# Nanobody mutants against a Rhodobacterales monooxygenase

The target is an antibiotic biosynthesis monooxygenase from Rhodobacterales.

Target sequence: MIYLVAMHRAHPGCEGVLKQSLVALIAPTRAEAGCIRYELHEARGHPGRFLFYEVWETQAHLDAHAASAHLAAYNETSRDWIAATELLPLDFVA

Starting nanobody, numbered sequentially along the chain: QVQLVETGGGLVQPGGSLRLSCTASGFTVRDNYMTWYRQAPGKQRELVAVIYANSDRTNYTDSVRGRFTISRDNTKNMVYLQMNSLKPEDTAVYYCNVVGNDSWGQGTQVTVSS

Folding the sequences together gives this model.
Amino acid sequence: MIYLVAMHRAHPGCEGVLKQSLVALIAPTRAEAGCIRYELHEARGHPGRFLFYEVWETQAHLDAHAASAHLAAYNETSRDWIAATELLPLDFVA
Amino acid sequence: QVQLVETGGGLVQPGGSLRLSCTASGFTVRDNYMTWYRQAPGKQRELVAVIYANSDRTNYTDSVRGRFTISRDNTKNMVYLQMNSLKPEDTAVYYCNVVGNDSWGQGTQVTVSS
């Protein structure tokens, strides 16, 4: 099991367009082999600060996700909307 | 299925104008952030303009601000790019897209002669 959090912060004025682009990743990502959880949240009181909570069966599944067509298309355009990205790999505790 | 078809490109002299059209199907342009991108030979595809979902708010890349206007016709489910004061550096294939879509149409070629 691979656990991670991906955090994205929109440029000012890009909160809605980033939200639309991130929501569009949900269905195709959840359909991928080895995708256990793929959940998007927006920070309460902080429009444009988004968090994915992700659980993948294996590292190979996560690597295949990183190479997917839908993620490649998202990466090509997401730099127009995103001010900052932080990826936090996690160890399961409880 | 989401489809986007770009038309209206052509050859134009510097200082000229063109209006590009984007016919959308499989979704409603009113409810979505809609974009124009362009790609010149040997360069990365770049954002040109965006029109906001459920709004007339727009934004542009600096190199086209004041010369290009993005608009939509919700009754025809179409998006437009009015391009004025065209320059040779505007030569590119132009693509419209809905934000979040993972594929591109064939685009429409705009060539501004030097």

All structures and binding effects here are computed, not measured, and may be mistaken.

## CDR1 and CDR2

The first template is the starting nanobody, and the first mutation is Y33F, in CDR1. Y33 lies against target G16, V17 and Q20, and its backbone hydrogen-bonds to Q20. With this mutation in place, binding is expected to fall far below the template's. No reliable binding pose emerges. Phenylalanine keeps both ring and backbone, so the contacts do not explain a loss this large.

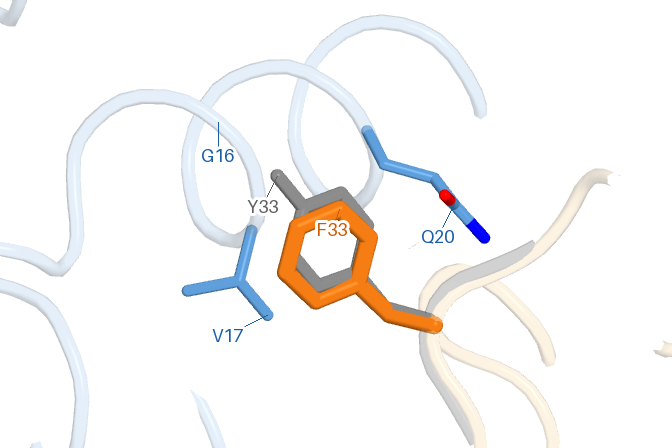
Y33F laid onto the template's pose near target G16, V17 and Q20, with the old side chain gray, the new one orange and target residues blue. In every panel, a dashed line is a polar contact in that particular model; some don't hold up in repeat predictions, and the text doesn't count them.

D56G changes a CDR2 residue that has no steady contact with the target. Predicted binding trails the template's by a wide margin, and the mutant has no dependable placement. Any effect is probably indirect, with glycine perhaps loosening the loop.

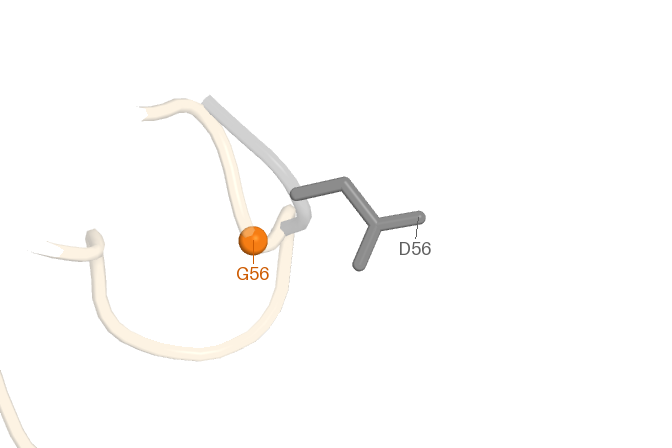
D56G laid onto the template's pose, with no target residue close enough to draw.

Next come Y33Q, Y52S and D102Y together. Y33 covers target G16, V17 and Q20, Y52 hydrogen-bonds to the backbone of target G13, and D102 in CDR3 rests on target H70. This mutant is predicted to bind much more weakly than the template. Its pose is uncertain. Two rings are removed and another is added elsewhere, and their effects cannot be separated.

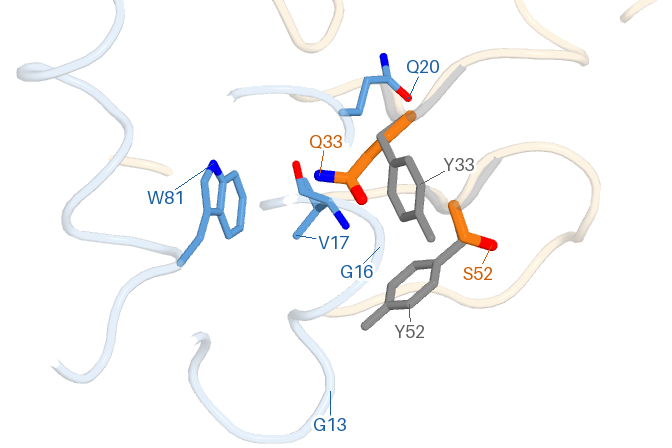
Y33Q and Y52S overlaid on the template's pose beside target G13, G16, V17, Q20 and W81.

## CDR3, CDR1 and the surface around target Q20 and W81

N101I replaces a CDR3 residue with no lasting target contact. By prediction, the mutant should bind far less tightly than the template. It finds no convincing pose. Asparagine tolerates backbone turns that branched isoleucine does not, so loop shape may be involved.

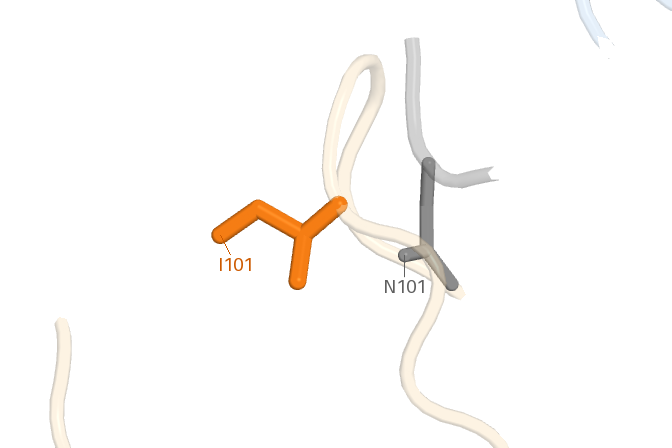
N101I, with no target residue within drawing range.

One mutant combines N32Y, V98I and G100L. N32 in CDR1 touches and hydrogen-bonds to target Q20. In CDR3, V98 grazes Q20 and G100 grazes target S21 and A24. With these mutations, the modelled nanobody grips the target much worse. No clear binding arrangement remains. All three side chains grow, which could crowd the helix carrying Q20, but no single one can be blamed.

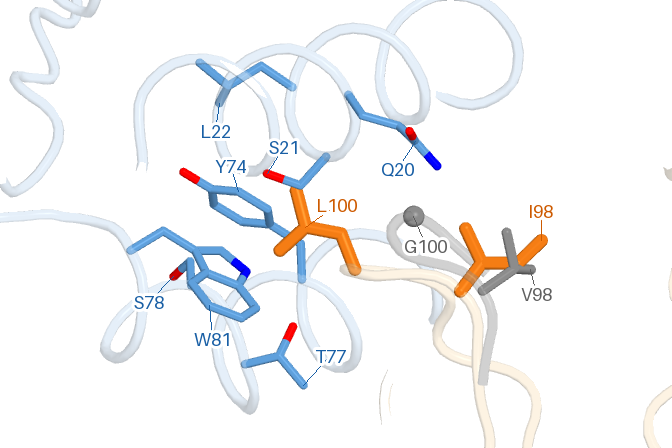
G100L and V98I placed on the template's pose near target Q20, S21, T77 and W81.

N32P alters only N32, which lies against target Q20 and hydrogen-bonds to it. Introducing it is predicted to lower binding sharply. The mutant cannot be placed with confidence. Proline lacks the side-chain amide and restricts the backbone, and either change could disturb how CDR1 meets Q20.

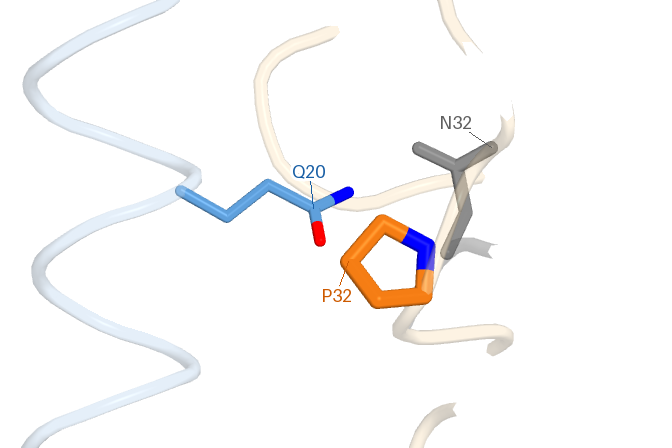
N32P superimposed on the template's pose beside target Q20.

T35M lengthens a CDR1 side chain that sits against target W81. Once it is made, binding is expected to drop steeply relative to the template. The pose becomes unreliable. Compact threonine already reaches the tryptophan, so there may be no room for methionine.

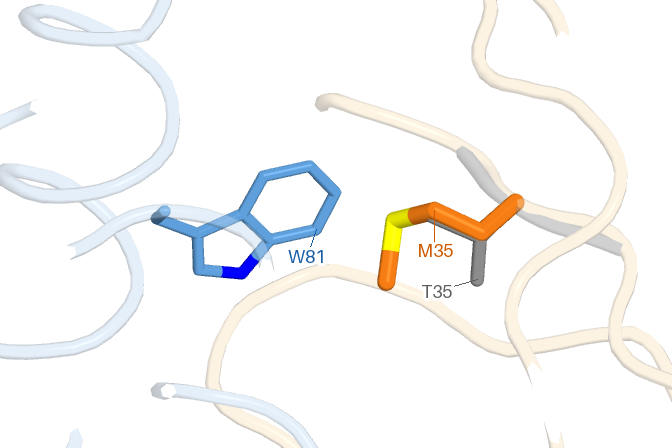
T35M laid onto the template's pose next to target W81.

D102G removes the CDR3 side chain resting on target H70. The mutant's computed binding surpasses the template's. G102 no longer lies against H70 and only brushes target A73. The aspartate may have paid more for partly burying its charge than it gained from the contact, or glycine may let the loop settle more easily. The D102G mutant becomes the template.

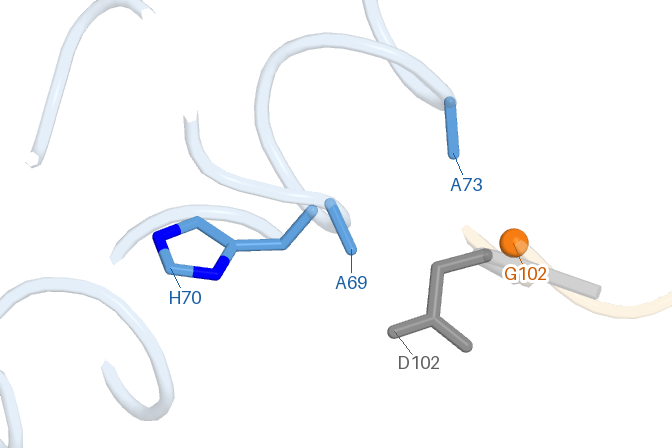
D102G with target A69, H70 and A73.

N32G, V99W and G102A follow as a set. N32 hydrogen-bonds to target Q20, and G102 lightly touches target A73. V99 in CDR3 nestles against target V17, Q20 and S21, with a backbone hydrogen bond to Q20. The mutant is predicted to show far weaker binding than the template. No trustworthy pose is found. Tryptophan may overfill the valine's space, though the other two mutations could matter as much.

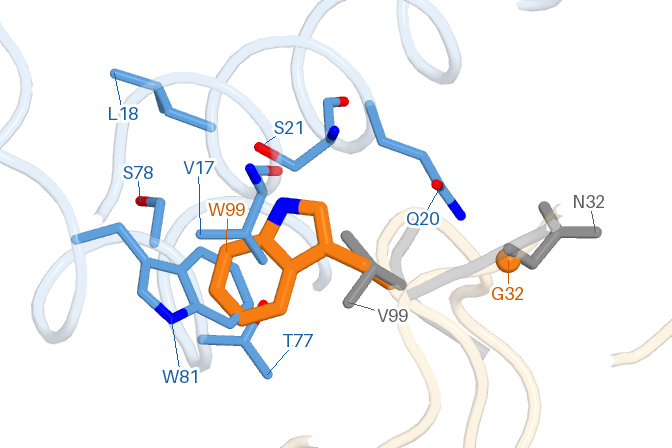
V99W and N32G overlaid on the template's pose near target V17, Q20, S21 and W81.

## The loops along target G13 to S21

Y33N replaces the ring lying across target G16, V17 and Q20. In the model, this mutant should hold the target much less tightly than the template. Its position on the target is unresolved. A short polar amide is probably a poor cover for the flat, nonpolar patch that glycine and valine offer.

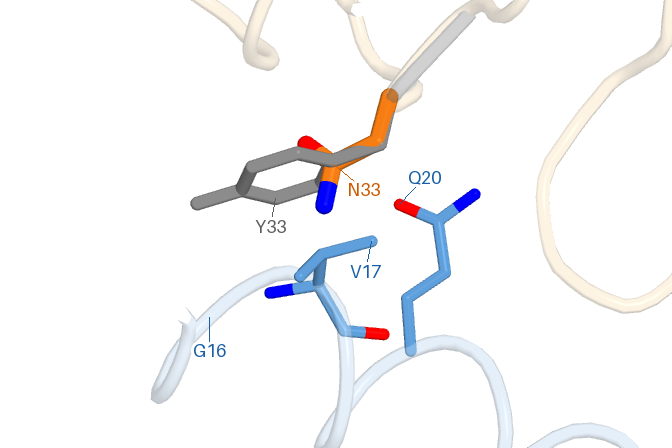
Y33N set onto the template's pose beside target G16, V17 and Q20.

Another mutant carries N32P, R57I and G102E. N32 hydrogen-bonds to target Q20, R57 in CDR2 skims target G13, and G102 skims target A73. With these three, the predicted grip is far worse. There is no credible pose. N32P was already damaging by itself and may account for the result, which leaves the other two hard to judge.

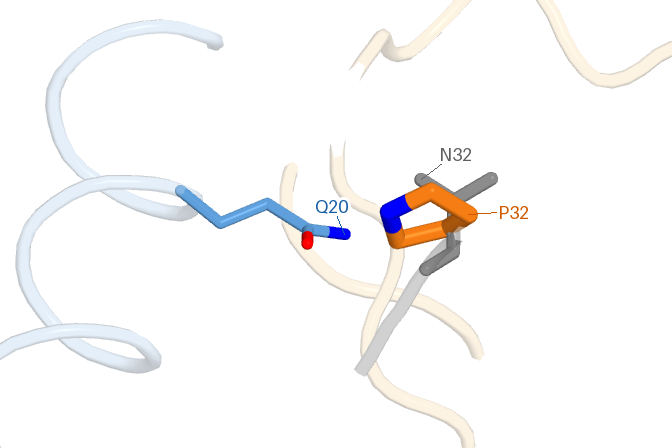
N32P laid onto the template's pose near target Q20.

Y33F, Y52D and A53P are made together. Y33 lies on target G16, V17 and Q20, Y52 hydrogen-bonds to the backbone of target G13, and A53 has no steady contact. Introducing them is predicted to raise binding. F33 keeps the tyrosine's packing and its backbone hydrogen bond to Q20. Neither D52 nor P53 holds a contact, but nanobody R57 now hydrogen-bonds to the G13 backbone.

Proline may help set CDR2 in a shape that lets R57 take over from Y52, although no mutation can be credited individually. Y33F alone fared badly in the starting design, so its effect appears to depend on the surrounding sequence. All three mutations join D102G in the template.

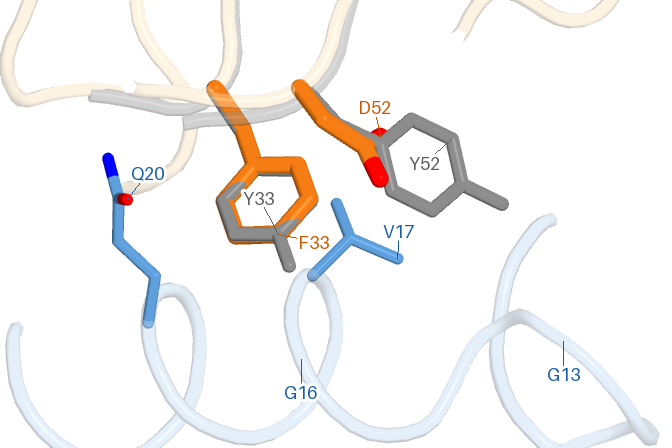
Y33F and Y52D with target G13, G16, V17 and Q20.

The next combination is N32Y, V99N and G102F. N32 and the V99 backbone both hydrogen-bond to target Q20, V99 also fits against target V17 and S21, and G102 just reaches target A73. Once all three are changed, binding is expected to decrease greatly from the template's. No stable placement is predicted. Disturbing two partners of Q20 at once is a plausible cause, but the added ring at 102 could also contribute.

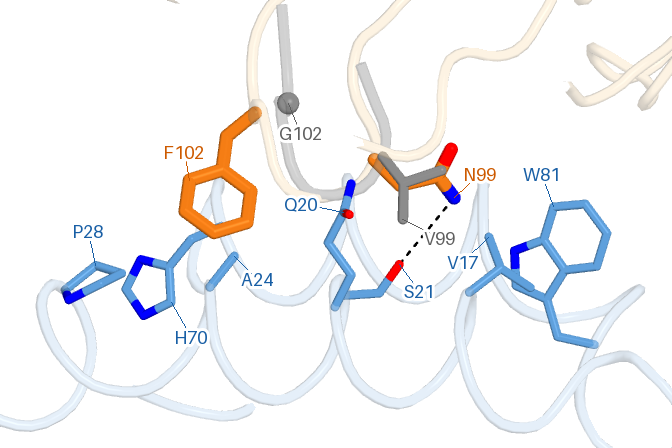
V99N and G102F near target V17, Q20, S21, H70 and W81.

R30G removes a long, charged CDR1 side chain that keeps no contact with the target. Predicted binding resembles the template's. G30 makes no steady contact either, suggesting that this side chain contributes little to the interface. The template keeps R30.

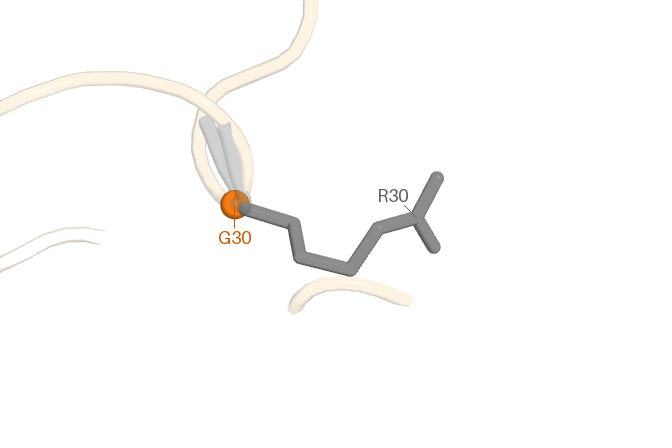
R30G, with no target residue near enough to show.

V99Q changes the valine seated against target V17, Q20 and S21. The mutant is expected to bind far more weakly than the template. Its binding geometry is uncertain. Glutamine is longer and polar, and probably suits this close, partly nonpolar spot poorly.

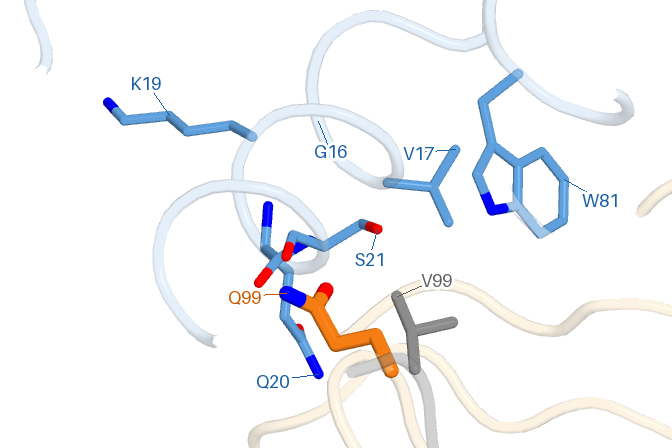
V99Q overlaid on the template's pose among target G16, V17, K19, Q20, S21 and W81.

F33N removes the phenyl ring from target G16, V17 and Q20. According to the prediction, the mutant should bind much less tightly than the template. Again no reliable pose appears. Asparagine has now fared badly in place of both tyrosine and phenylalanine, which suggests that this patch needs a broad aromatic face.

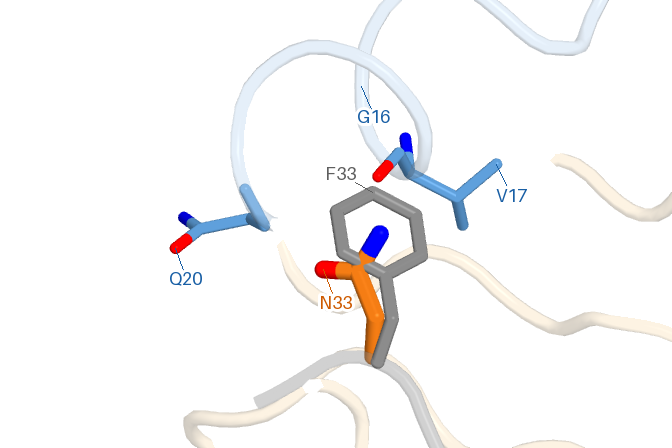
F33N beside target G16, V17 and Q20.

## CDR2 and the residues facing target S21 and W81

S55T adds a methyl group to a CDR2 residue with no steady target contact. With it, the nanobody is predicted to grip the target better. T55 gains no contact, and the hydrogen bond from nanobody R57 to target G13 disappears, so the contacts do not account for the gain. Threonine may steady the loop, and the bond to G13 appears dispensable. S55T is carried into the template.

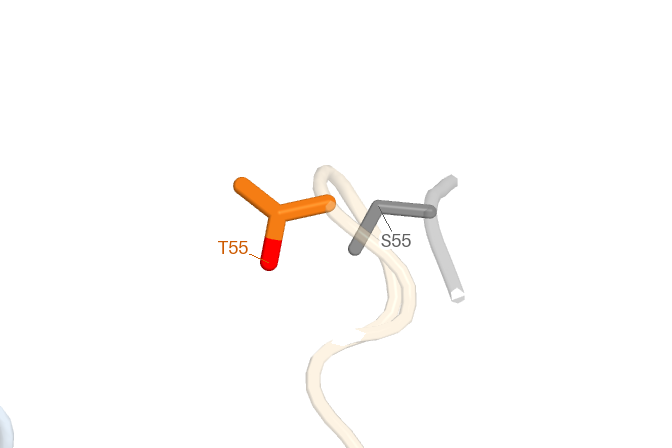
S55T, with no target residue close enough to draw.

V99I extends by one carbon the side chain that meets target V17, Q20 and S21. Introducing it is predicted to lower binding substantially. I99 retains those contacts and the backbone hydrogen bond to Q20, and it also reaches target W81. The extra contact may reflect crowding in a space that valine already fills, a reminder that touching more of the target need not help.

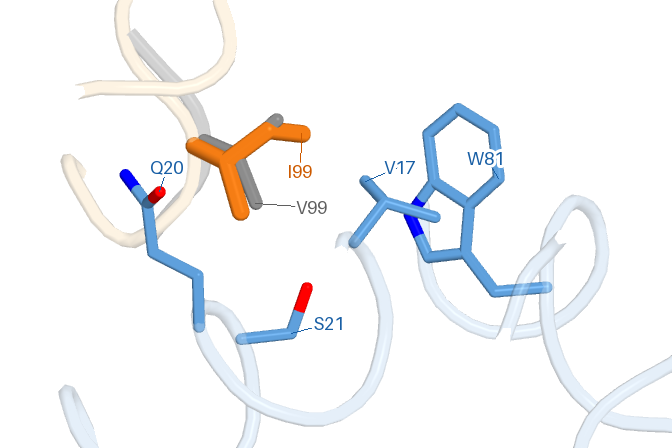
V99I with target V17, Q20, S21 and W81.

N32Y, T35W and G100I are combined. N32 hydrogen-bonds to target Q20, T35 abuts target W81, and G100 sits at the edge of target S21 and A24. Once these are in place, binding is expected to fall well short of the template's. No convincing pose results. Each mutation adds bulk, and T35W echoes the poor result with methionine there, but their shares are unknown.

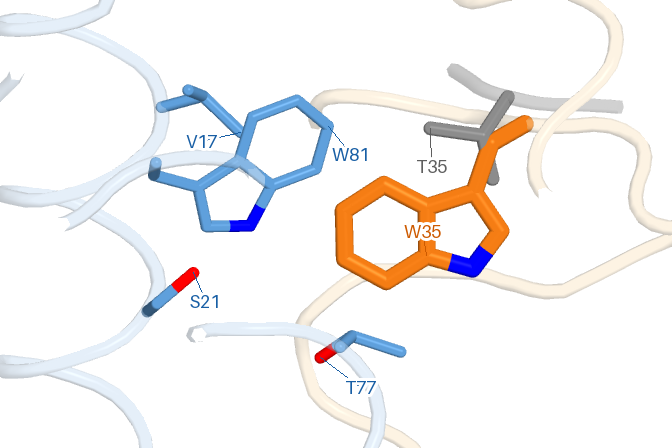
T35W near target V17, S21, T77 and W81.

## What the target asks of a binder

The best design overall carries Y33F, Y52D, A53P, S55T and D102G. It is predicted to bind far better than the starting nanobody, and its interface is modelled with confidence.

Final sequence: QVQLVETGGGLVQPGGSLRLSCTASGFTVRDNFMTWYRQAPGKQRELVAVIDPNTDRTNYTDSVRGRFTISRDNTKNMVYLQMNSLKPEDTAVYYCNVVGNGSWGQGTQVTVSS

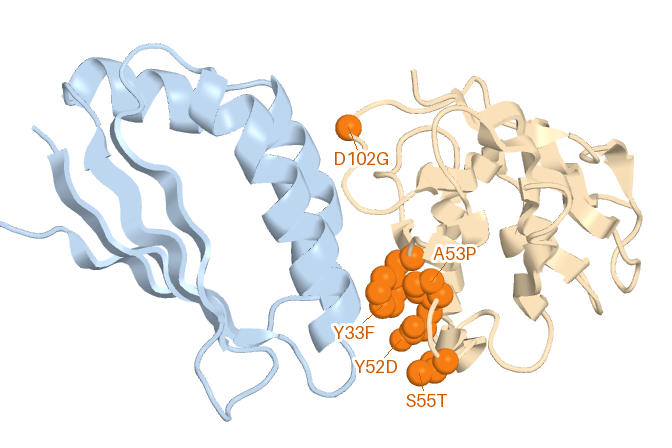
The whole final complex, with the target pale blue, the nanobody pale orange and side chains that differ from the start as orange spheres.

The predictions favor a close fit to two helical stretches of the target. On the first, target Q20 takes hydrogen bonds from nanobody N32 and from the backbones of F33 and V99. The predictions favor keeping asparagine at 32, an aromatic ring at 33 over target G16 and V17, and valine at 99, where even isoleucine is costly.

On the second stretch, target W81 is met by nanobody T35, L47 and V50, and compact threonine is preferred at 35. Framework residues supply the rest: Y37 and W104 lie on target T77, Y37 hydrogen-bonds to target D80, L47 also touches D80, and R45 forms a salt bridge with target E76. These framework residues and V50 were never varied, so their importance is inferred from the structure alone.

At the margins, the predictions favor glycine at nanobody position 102 and threonine at 55, with D52 and P53 supported only as a set with F33. They argue against proline at 32, small polar residues at 33 and added bulk at 35 or 99. They also call for care with loop residues that make no contact, since R30G is tolerated while D56G and N101I each bring a large predicted loss.